Q: The target is an ACT domain-containing protein from Oscillospiraceae: MKFRLTIDIDELNYAQAIRAILPFVKKEDIPLPEMVLSAAESPGVLENFLKFIPREKQDELILKTFDKNKVRIIAKAHRTAAKYGVDMKISDVSLEERTDDVIVY

The starting binder is a nanobody, numbered sequentially along its chain: QVQLVESGGGLVQAGGSLRLSCGASGTPSSNPIMGWYRQASGKQRELVASITINGGTYYADSVKGRFTISRDNAKNTVYLQMNSLKPEDTAVYYCKAYTPLNFDFYEYWGQGTQVTVSS

In silico complex, binder last:
């Protein structure tokens, strides 16, 4: 049997997410300046830089960063599963904007 | 057009100090991050230090404790105080800035200033 897992994220702190993935990805696959990424472990650097970027551009940056790093995200998921004794093959992961189509009466 | 102008380079004896300056002109807005790169003869250009508009700093391990980056936001100018200089610090030092224009980032480089540290 093949499975699909869907996770809905209502809020994501972008600076925290970028900082968390830096050890596992190539900096060239994050669309931020090298000067920012090299300093990203310093408190406040990512947060302060992102404040100069409109939210819509921040959203695009997160989606692009995820898409460029899918292979490494899958590899991390495999390593984590193997750590708990689970052997699995993940064929794809995706992150996309969720639009809540609300039908009201 | 944005222009970055470095100054303060020169010849200094090991253990000495220099202060580099970089002024940005031609932009109406503050630069979110500015910094210094250096390139020694025959080597790749490397990031030395950077500073955000709110004062967040980064230093390469090779210069920590010896170099101090600072900025004057009113003058749109960044400084690099280089103390306890070593012959290994000999390089052309380049100022770099990013400026947001129409919500895109444009990178700008200075022309470079030579720093030579004699033993």
């Amino acid at each position: 049997m093949k499975f699909r897992l869907t996770i809905d994220i209502d809020e994501l702190n972008y600076a925290q997410a970028i900082r968390a993935i830096l050890p596992f990805v190539k900096k060239e696959d994050i669309p931020l300046p090298e000067m920012v990424l090299s300093a990203a472990e310093s408190p406040g650097v990512l947060e302060n830089f992102l404040k100069f970027i409109p939210r819509e551009k921040q959203d695009e940056l997160i989606l692009k960063t995820f898409d460029k790093n899918k292979v490494r995200i899958i590899a991390k998921a495999h390593r984590t599963a193997a750590k708990y004794g689970v052997d699995m093959k993940i064929s794809d992961v995706s992150l996309e904007e969720r639009t809540d189509d609300v039908i009201v009466y | 057009q944005v222009q970055l102008v470095e100054s303060g380079g020169g010849l200094v004896q090991a253990g000495g100090s220099l202060r580099l300056s970089c002024g940005a002109s031609g932009t109406p807005s503050s630069n979110p991050i500015m910094g210094w790169y250096r390139q020694a003869s025959g080597k790749q250009r490397e990031l030395v230090a950077s500073i955000t508009i709110n004062g967040g700093t980064y230093y390469a391990d090779s210069v920590k404790g010896r170099f101090t980056i600072s900025r004057d936001n009113a003058k749109n100018t960044v400084y690099l105080q280089m103390n306890s200089l070593k012959p290994e610090d000999t390089a052309v030092y380049y100022c770099k800035a990013y400026t947001p224009l129409n919500f895109d980032f444009y990178e700008y480089w200075g022309q470079g200033t030579q720093v030579t540290v004699s033993s």

A: All structures and binding effects here are computational predictions, not laboratory measurements.

Q: Would you classify the binder's G35V variant as affinity-enhancing, affinity-reducing or neutral?

A: Affinity-reducing, as modelled. G35 in CDR1 only grazes target M35, and with valine there the binder has no reliable placement on the target. The site may lack room for a side chain. The starting design remains the current lead.

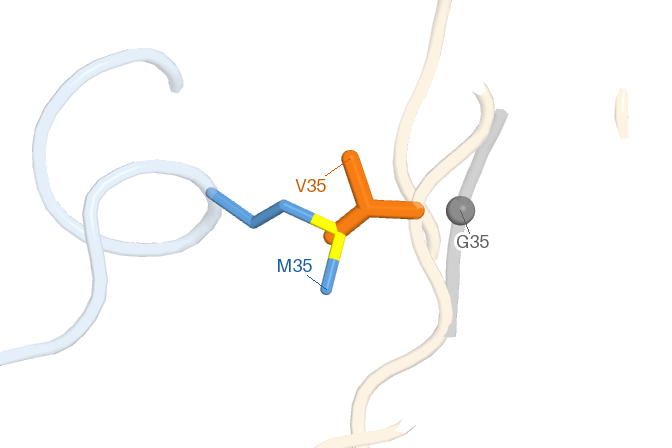
G35V is overlaid on the earlier pose beside target M35, with the old side chain gray, the new one orange and the target blue. Each close-up shows one of several predicted models, with close polar atoms joined by dashes; the text follows the consensus of the predictions, so the two can differ.

Q: Should I expect G35N with D104W to boost binding?

A: No, expect a decline. Asparagine adds bulk beside target M35, while tryptophan removes the charge behind the salt bridge from CDR3's D104 to target K57. No convincing complex emerges, and either edit could contribute. Neither is kept.

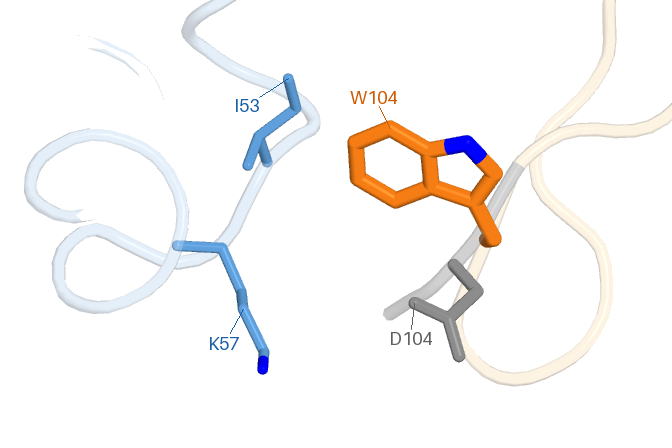
D104W is shown with target I53 and K57.

Q: Any binding benefit from Y58F?

A: No predicted benefit, and no harm. Y58 in CDR2 rests against target S38 and A39, while phenylalanine retains only S38. The hydroxyl appears dispensable, but the current lead is unchanged.

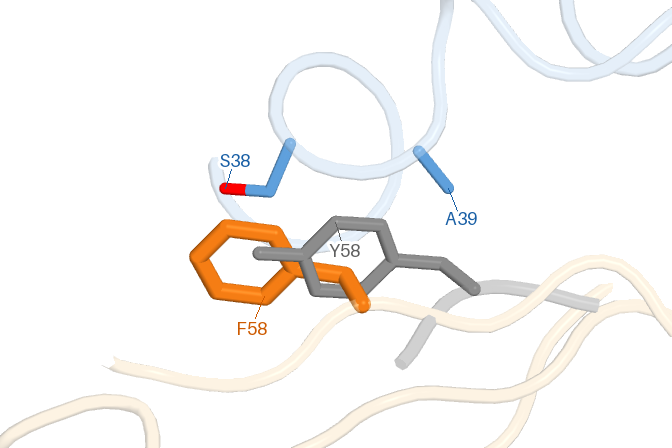
Y58F is shown with target S38 and A39.

Q: Imagine the current lead with only G56A and F103L changed. How would its affinity compare?

A: Its predicted affinity is higher. G56 in CDR2 has no lasting contact, whereas alanine's methyl group reaches target G44 and V45. In CDR3, L103 meets target P54 and K57, as phenylalanine does. Elsewhere, binder T52 gains target N48, binder F105 gains target P33, and binder Y58 trades target S38 for S42. Alanine may fill a small gap, though neither edit is tested alone. This variant becomes the current lead.

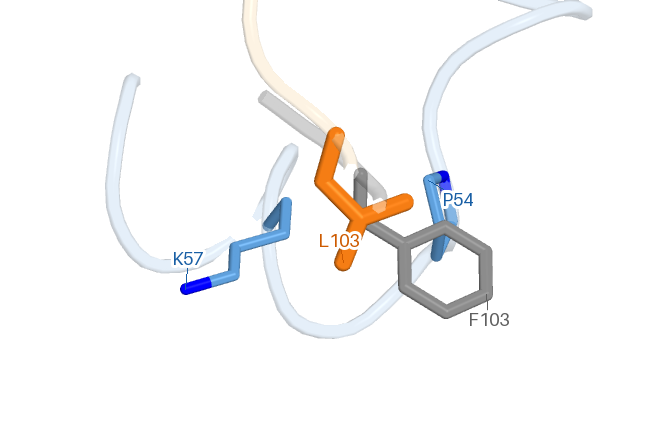
F103L is shown with target P54 and K57.

Q: Tell me plainly whether combining A56V, Y58F, Y98F and F105Y helps or harms binding.

A: It harms predicted binding. V56 keeps target V45 but loses G44, and F58 shifts from target A39 and S42 to S38 and A39. In CDR3, F98 preserves the contacts with target P33 and M35, while Y105 holds target P33 and F49 but loses I53. Extra bulk at 56 or a hydroxyl in the nonpolar surroundings of 105 could be responsible. None of the edits carries forward.

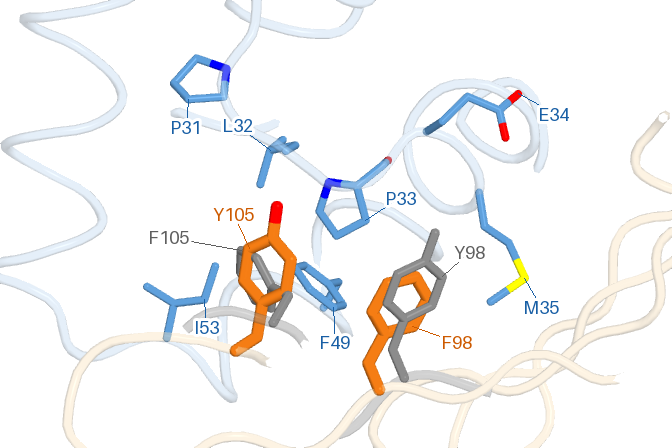
F105Y and Y98F are shown with target P33, M35, F49, I53 and their neighbours.

Q: How would you classify S50E, T52V, Y98N and P100E together?

A: As strongly affinity-reducing in the prediction, with no dependable bound arrangement. In the current lead, S50 touches target M35, T52 meets target V45 and N48, Y98 covers target P33 and M35, and P100 brushes target F52. Adding two negative charges and removing an aromatic ring probably suits this largely hydrophobic surface poorly. The current lead stands.

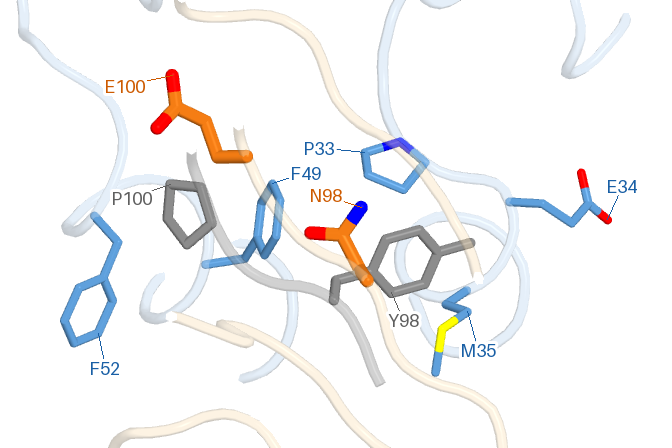
Y98N and P100E are shown with target P33, E34, M35, F49 and F52.

Q: Should I expect a boost from P32E, I33F, G35F and Y98R?

A: No, expect a steep decline. In the current lead's CDR1, P32 lies against target F49 and F52, and I33 against target M35, V36 and F49. Binder G35 and Y98 also border that methionine. The variant brings two charges and two bulky rings to this patch and cannot be placed with confidence, so the individual effects are unclear. It is dropped.

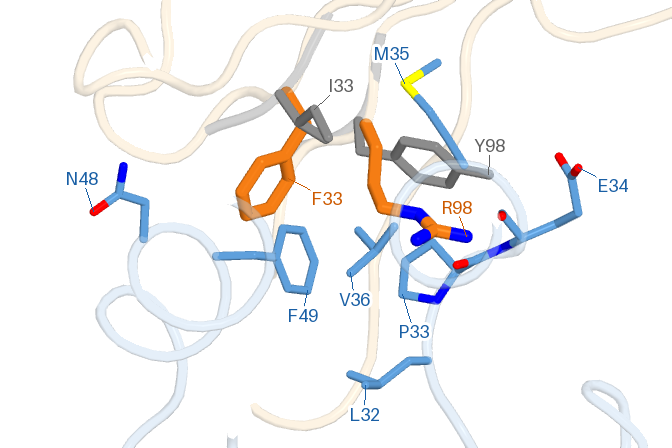
I33F and Y98R are overlaid on the earlier pose near target P33, M35, V36 and F49.

Q: Any benefit from pairing Y58F with E107Q?

A: Neither benefit nor harm is predicted. Either ring at 58 contacts target A39 and S42. Position 107 in CDR3 makes no persistent contact as glutamate or glutamine, which may be why its charge matters little. The current lead stays.

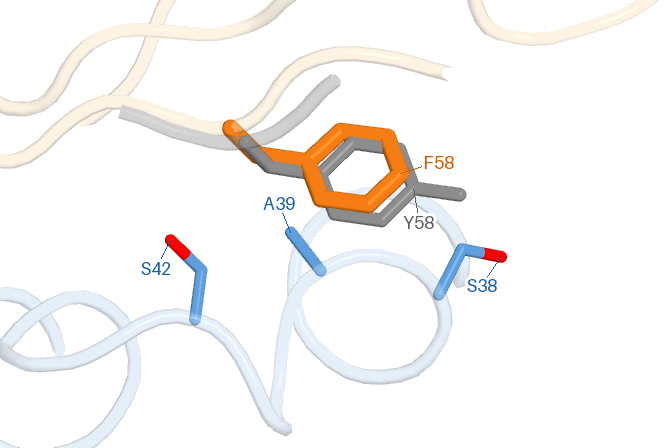
Y58F is shown with target S38, A39 and S42.

Q: Imagine a version differing only by L103T. How would its affinity compare?

A: Its modelled affinity is roughly unchanged. Leucine touches target P54 and K57, while the smaller, more polar threonine keeps only K57. Binder S30 also picks up target F52. Position 103 seems to tolerate some variation, and the current lead keeps leucine.

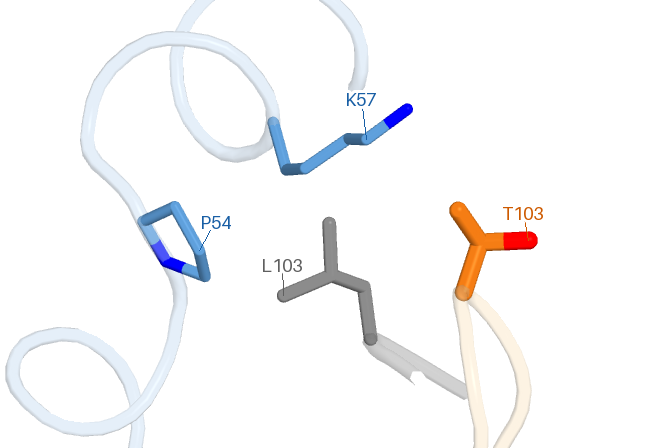
L103T is shown with target P54 and K57.

Q: Plainly, does the combination of S30P, N31L, Y58F and P100V help or harm?

A: It helps predicted binding. Where P100 only skims target F52, V100 sits against both F49 and F52 of the target. F58 adds target E41 to A39 and S42, and binder L103 exchanges target P54 for I53 and L61. Positions 30 and 31 in CDR1 have no stable contact before or after. Valine's hydrophobic fit against two aromatic rings is a plausible cause, but no variant isolates it. All four edits enter the current lead.

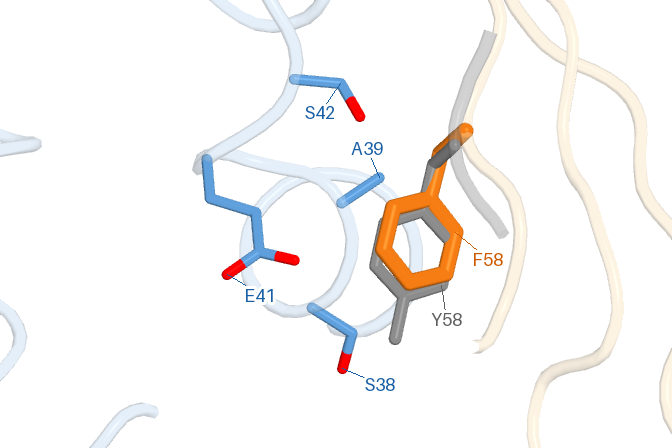
Y58F is shown with target S38, A39, E41 and S42.

Q: Is the variant with T57S, F58Y, L103Q and F105P enhancing, reducing or neutral for affinity?

A: Reducing, by prediction. F105 nestles among target L32, P33, F49 and I53, and proline loses all of these. Q103 meets target P54 and K57, giving up leucine's hydrophobic partners, target I53 and L61. S57 preserves the backbone hydrogen bond to target S42, while Y58 trades target E41 and S42 for S38.

Binder P30 gains target F52, but binder K96 and V100 lose target M35 and F49, respectively. Lost hydrophobic packing along CDR3 is a likely explanation, although the edits cannot be separated. The current lead is retained.

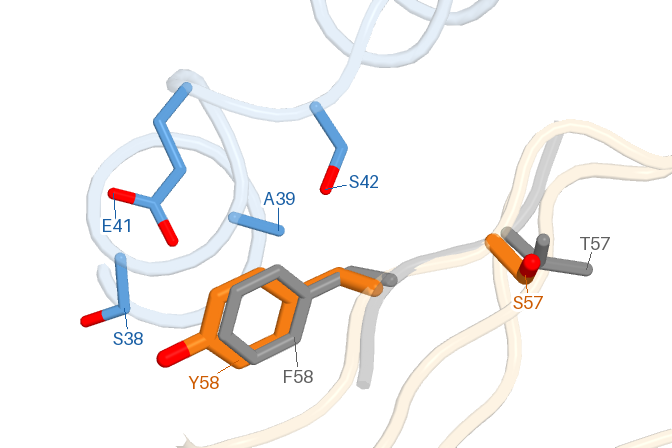
F58Y and T57S are shown with target S38, A39, E41 and S42.

Q: Should I expect F58L to boost binding?

A: No, expect a large decline. Phenylalanine spans target A39, E41 and S42, whereas leucine contacts target S38 and A39. The binder's framework residue L47 also loses target M35. Since leucine is hydrophobic too and tyrosine is tolerated, the flat aromatic ring seems to be what matters. F58 stays.

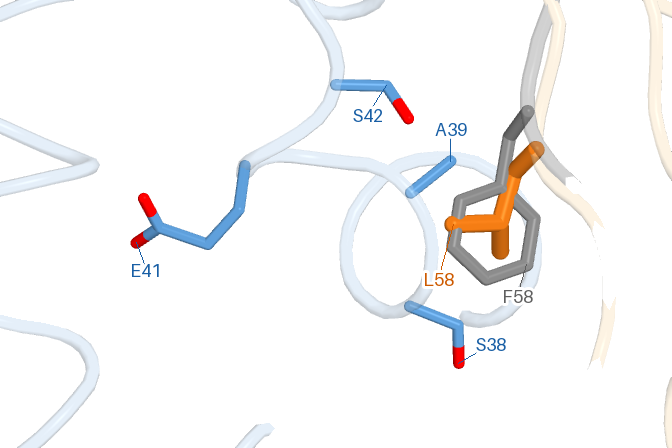
F58L is shown with target S38, A39, E41 and S42.

Q: Any binding benefit from A56L?

A: None, it's a predicted liability. Leucine still touches target G44 and V45, but binder T52 loses a hydrogen bond to target N48, binder V100 loses target F49, and binder L103 swaps target I53 for P54. The larger side chain may nudge the rest of the interface out of position. Alanine is kept.

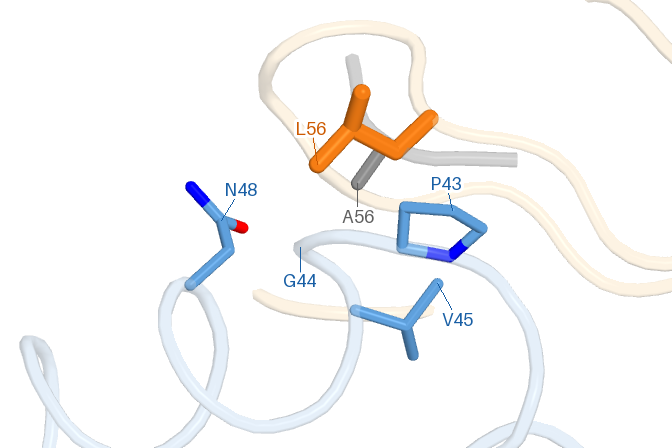
A56L is shown with target P43, G44, V45 and N48.

Q: Suppose N102G is the only difference from the current lead. How would affinity compare?

A: It is computed to be higher. N102 in CDR3 leans on target K57, while glycine makes only glancing contact with target I53, P54 and K57. These contacts don't explain the gain, though glycine's backbone freedom might let the loop settle more comfortably. This variant becomes the current lead.

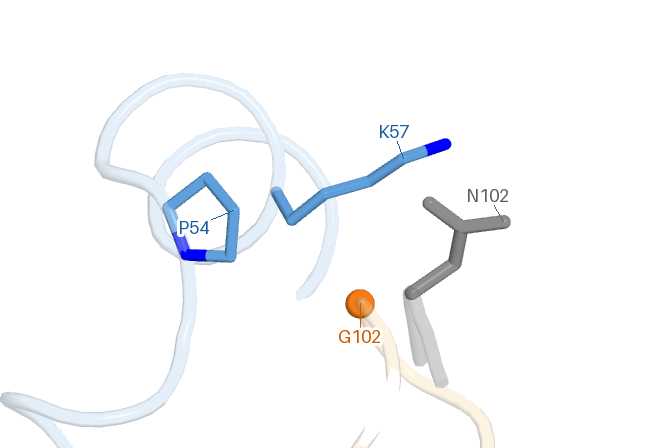
N102G is shown with target P54 and K57.

Q: Tell me plainly whether F58Y helps or harms here.

A: Neither, really, in the prediction. Both rings lie against target A39, E41 and S42, again suggesting that the hydroxyl makes little difference. The current lead keeps phenylalanine.

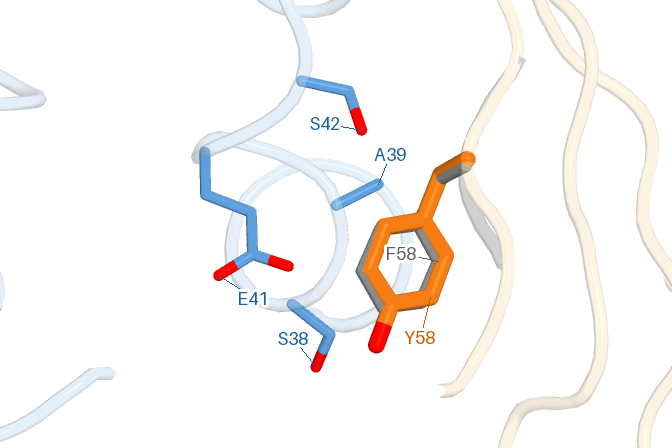
F58Y is shown with target S38, A39, E41 and S42.

Q: How would you classify G35N combined with T52S?

A: As sharply reducing predicted affinity, with no trustworthy binding geometry. T52 contacts target V45 and N48 and hydrogen-bonds to the latter. Serine retains a hydroxyl but lacks threonine's methyl group, while asparagine at 35 may crowd target M35. Their shares of the loss are unknown, and both edits are left behind.

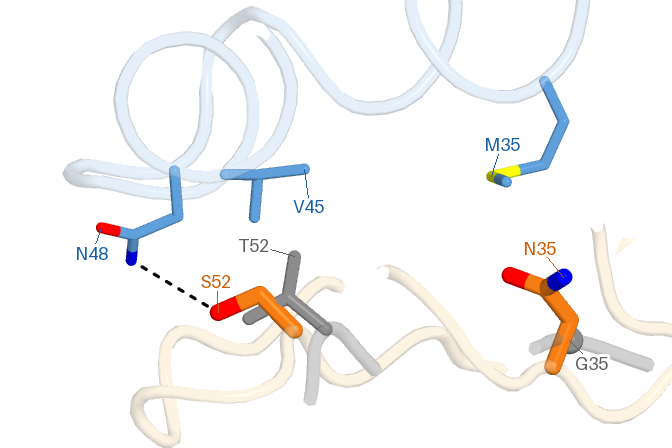
T52S and G35N are shown with target M35, V45 and N48.

Q: Should I expect stronger binding from F105I?

A: No, expect it to weaken. Of phenylalanine's target partners, isoleucine keeps P33 and F49 but misses L32 and I53. Nearby, binder L103 gains target P54 while losing target I53, K57 and E60. The broad ring probably bridges this hydrophobic patch better than a branched chain can. F105 remains.

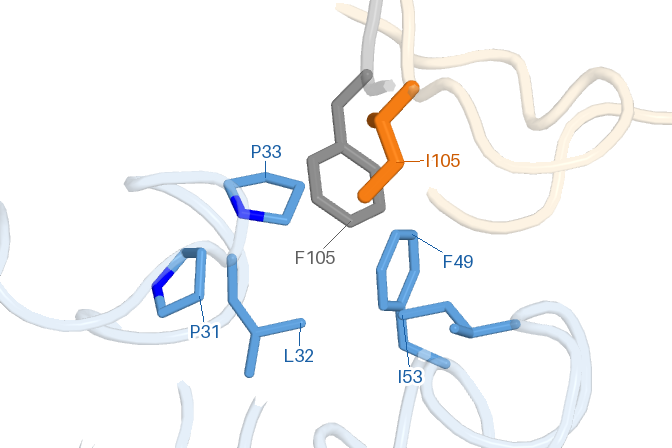
F105I is shown with target P31, L32, P33, F49 and I53.

Q: Any binding benefit from G35L?

A: None, it's a major predicted liability. Glycine sits just within reach of target M35, and leucine leaves the binder without a well-defined bound position. Every variant that replaces this glycine fares worse, whether the replacement is polar or nonpolar, which suggests a shortage of space. Glycine stays.

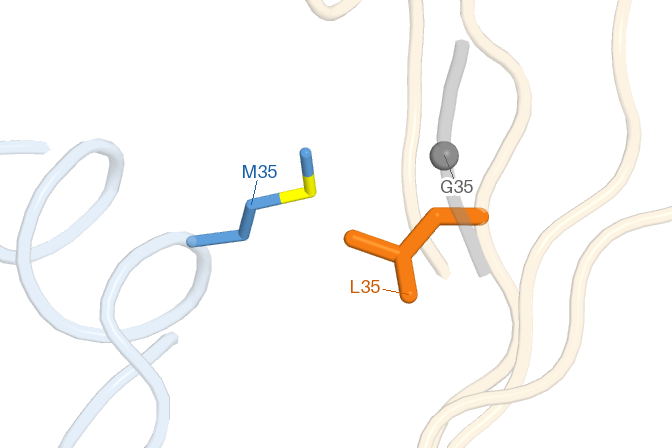
G35L is shown with target M35.

Q: Which design is best overall?

A: The one carrying S30P, N31L, G56A, Y58F, P100V, N102G and F103L. Its predicted binding is far better than the starting design's, with moderate confidence in the modelled interface.

Its sequence is: QVQLVESGGGLVQAGGSLRLSCGASGTPSPLPIMGWYRQASGKQRELVASITINGATFYADSVKGRFTISRDNAKNTVYLQMNSLKPEDTAVYYCKAYTVLGLDFYEYWGQGTQVTVSS

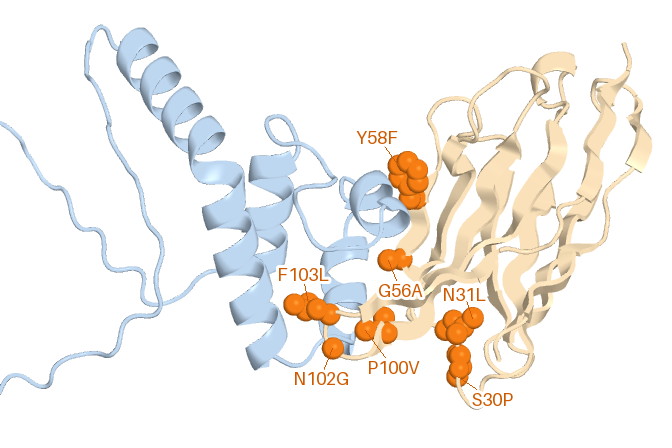
The whole final complex is shown with the target pale blue, the binder pale orange and side chains that differ from the start as orange spheres.

Q: What does this target want from a binder?

A: The predictions favor close, largely nonpolar packing around target M35, F49 and F52. Binder I33, Y37, L47, S50, K96 and Y98 surround the methionine, with G35 apparently leaving it room. Binder P32 and V100 cover the two target phenylalanines, and L103 extends the contact to target I53, K57, E60 and L61.

They also favor phenylalanine at binder position 105, either phenylalanine or tyrosine at 58, a small side chain such as alanine at 56, and glycine at 102. Hydrogen bonds complete the modelled fit, from binder Y37 to target E34 and binder T52 to target N48, along with a backbone bond between binder T57 and target S42.

The predictions argue against replacing G35, putting a bulky residue at 56, or removing the rings at 58 and 105. New charges facing the hydrophobic patch also look unfavorable, although that evidence comes only from variants with several edits.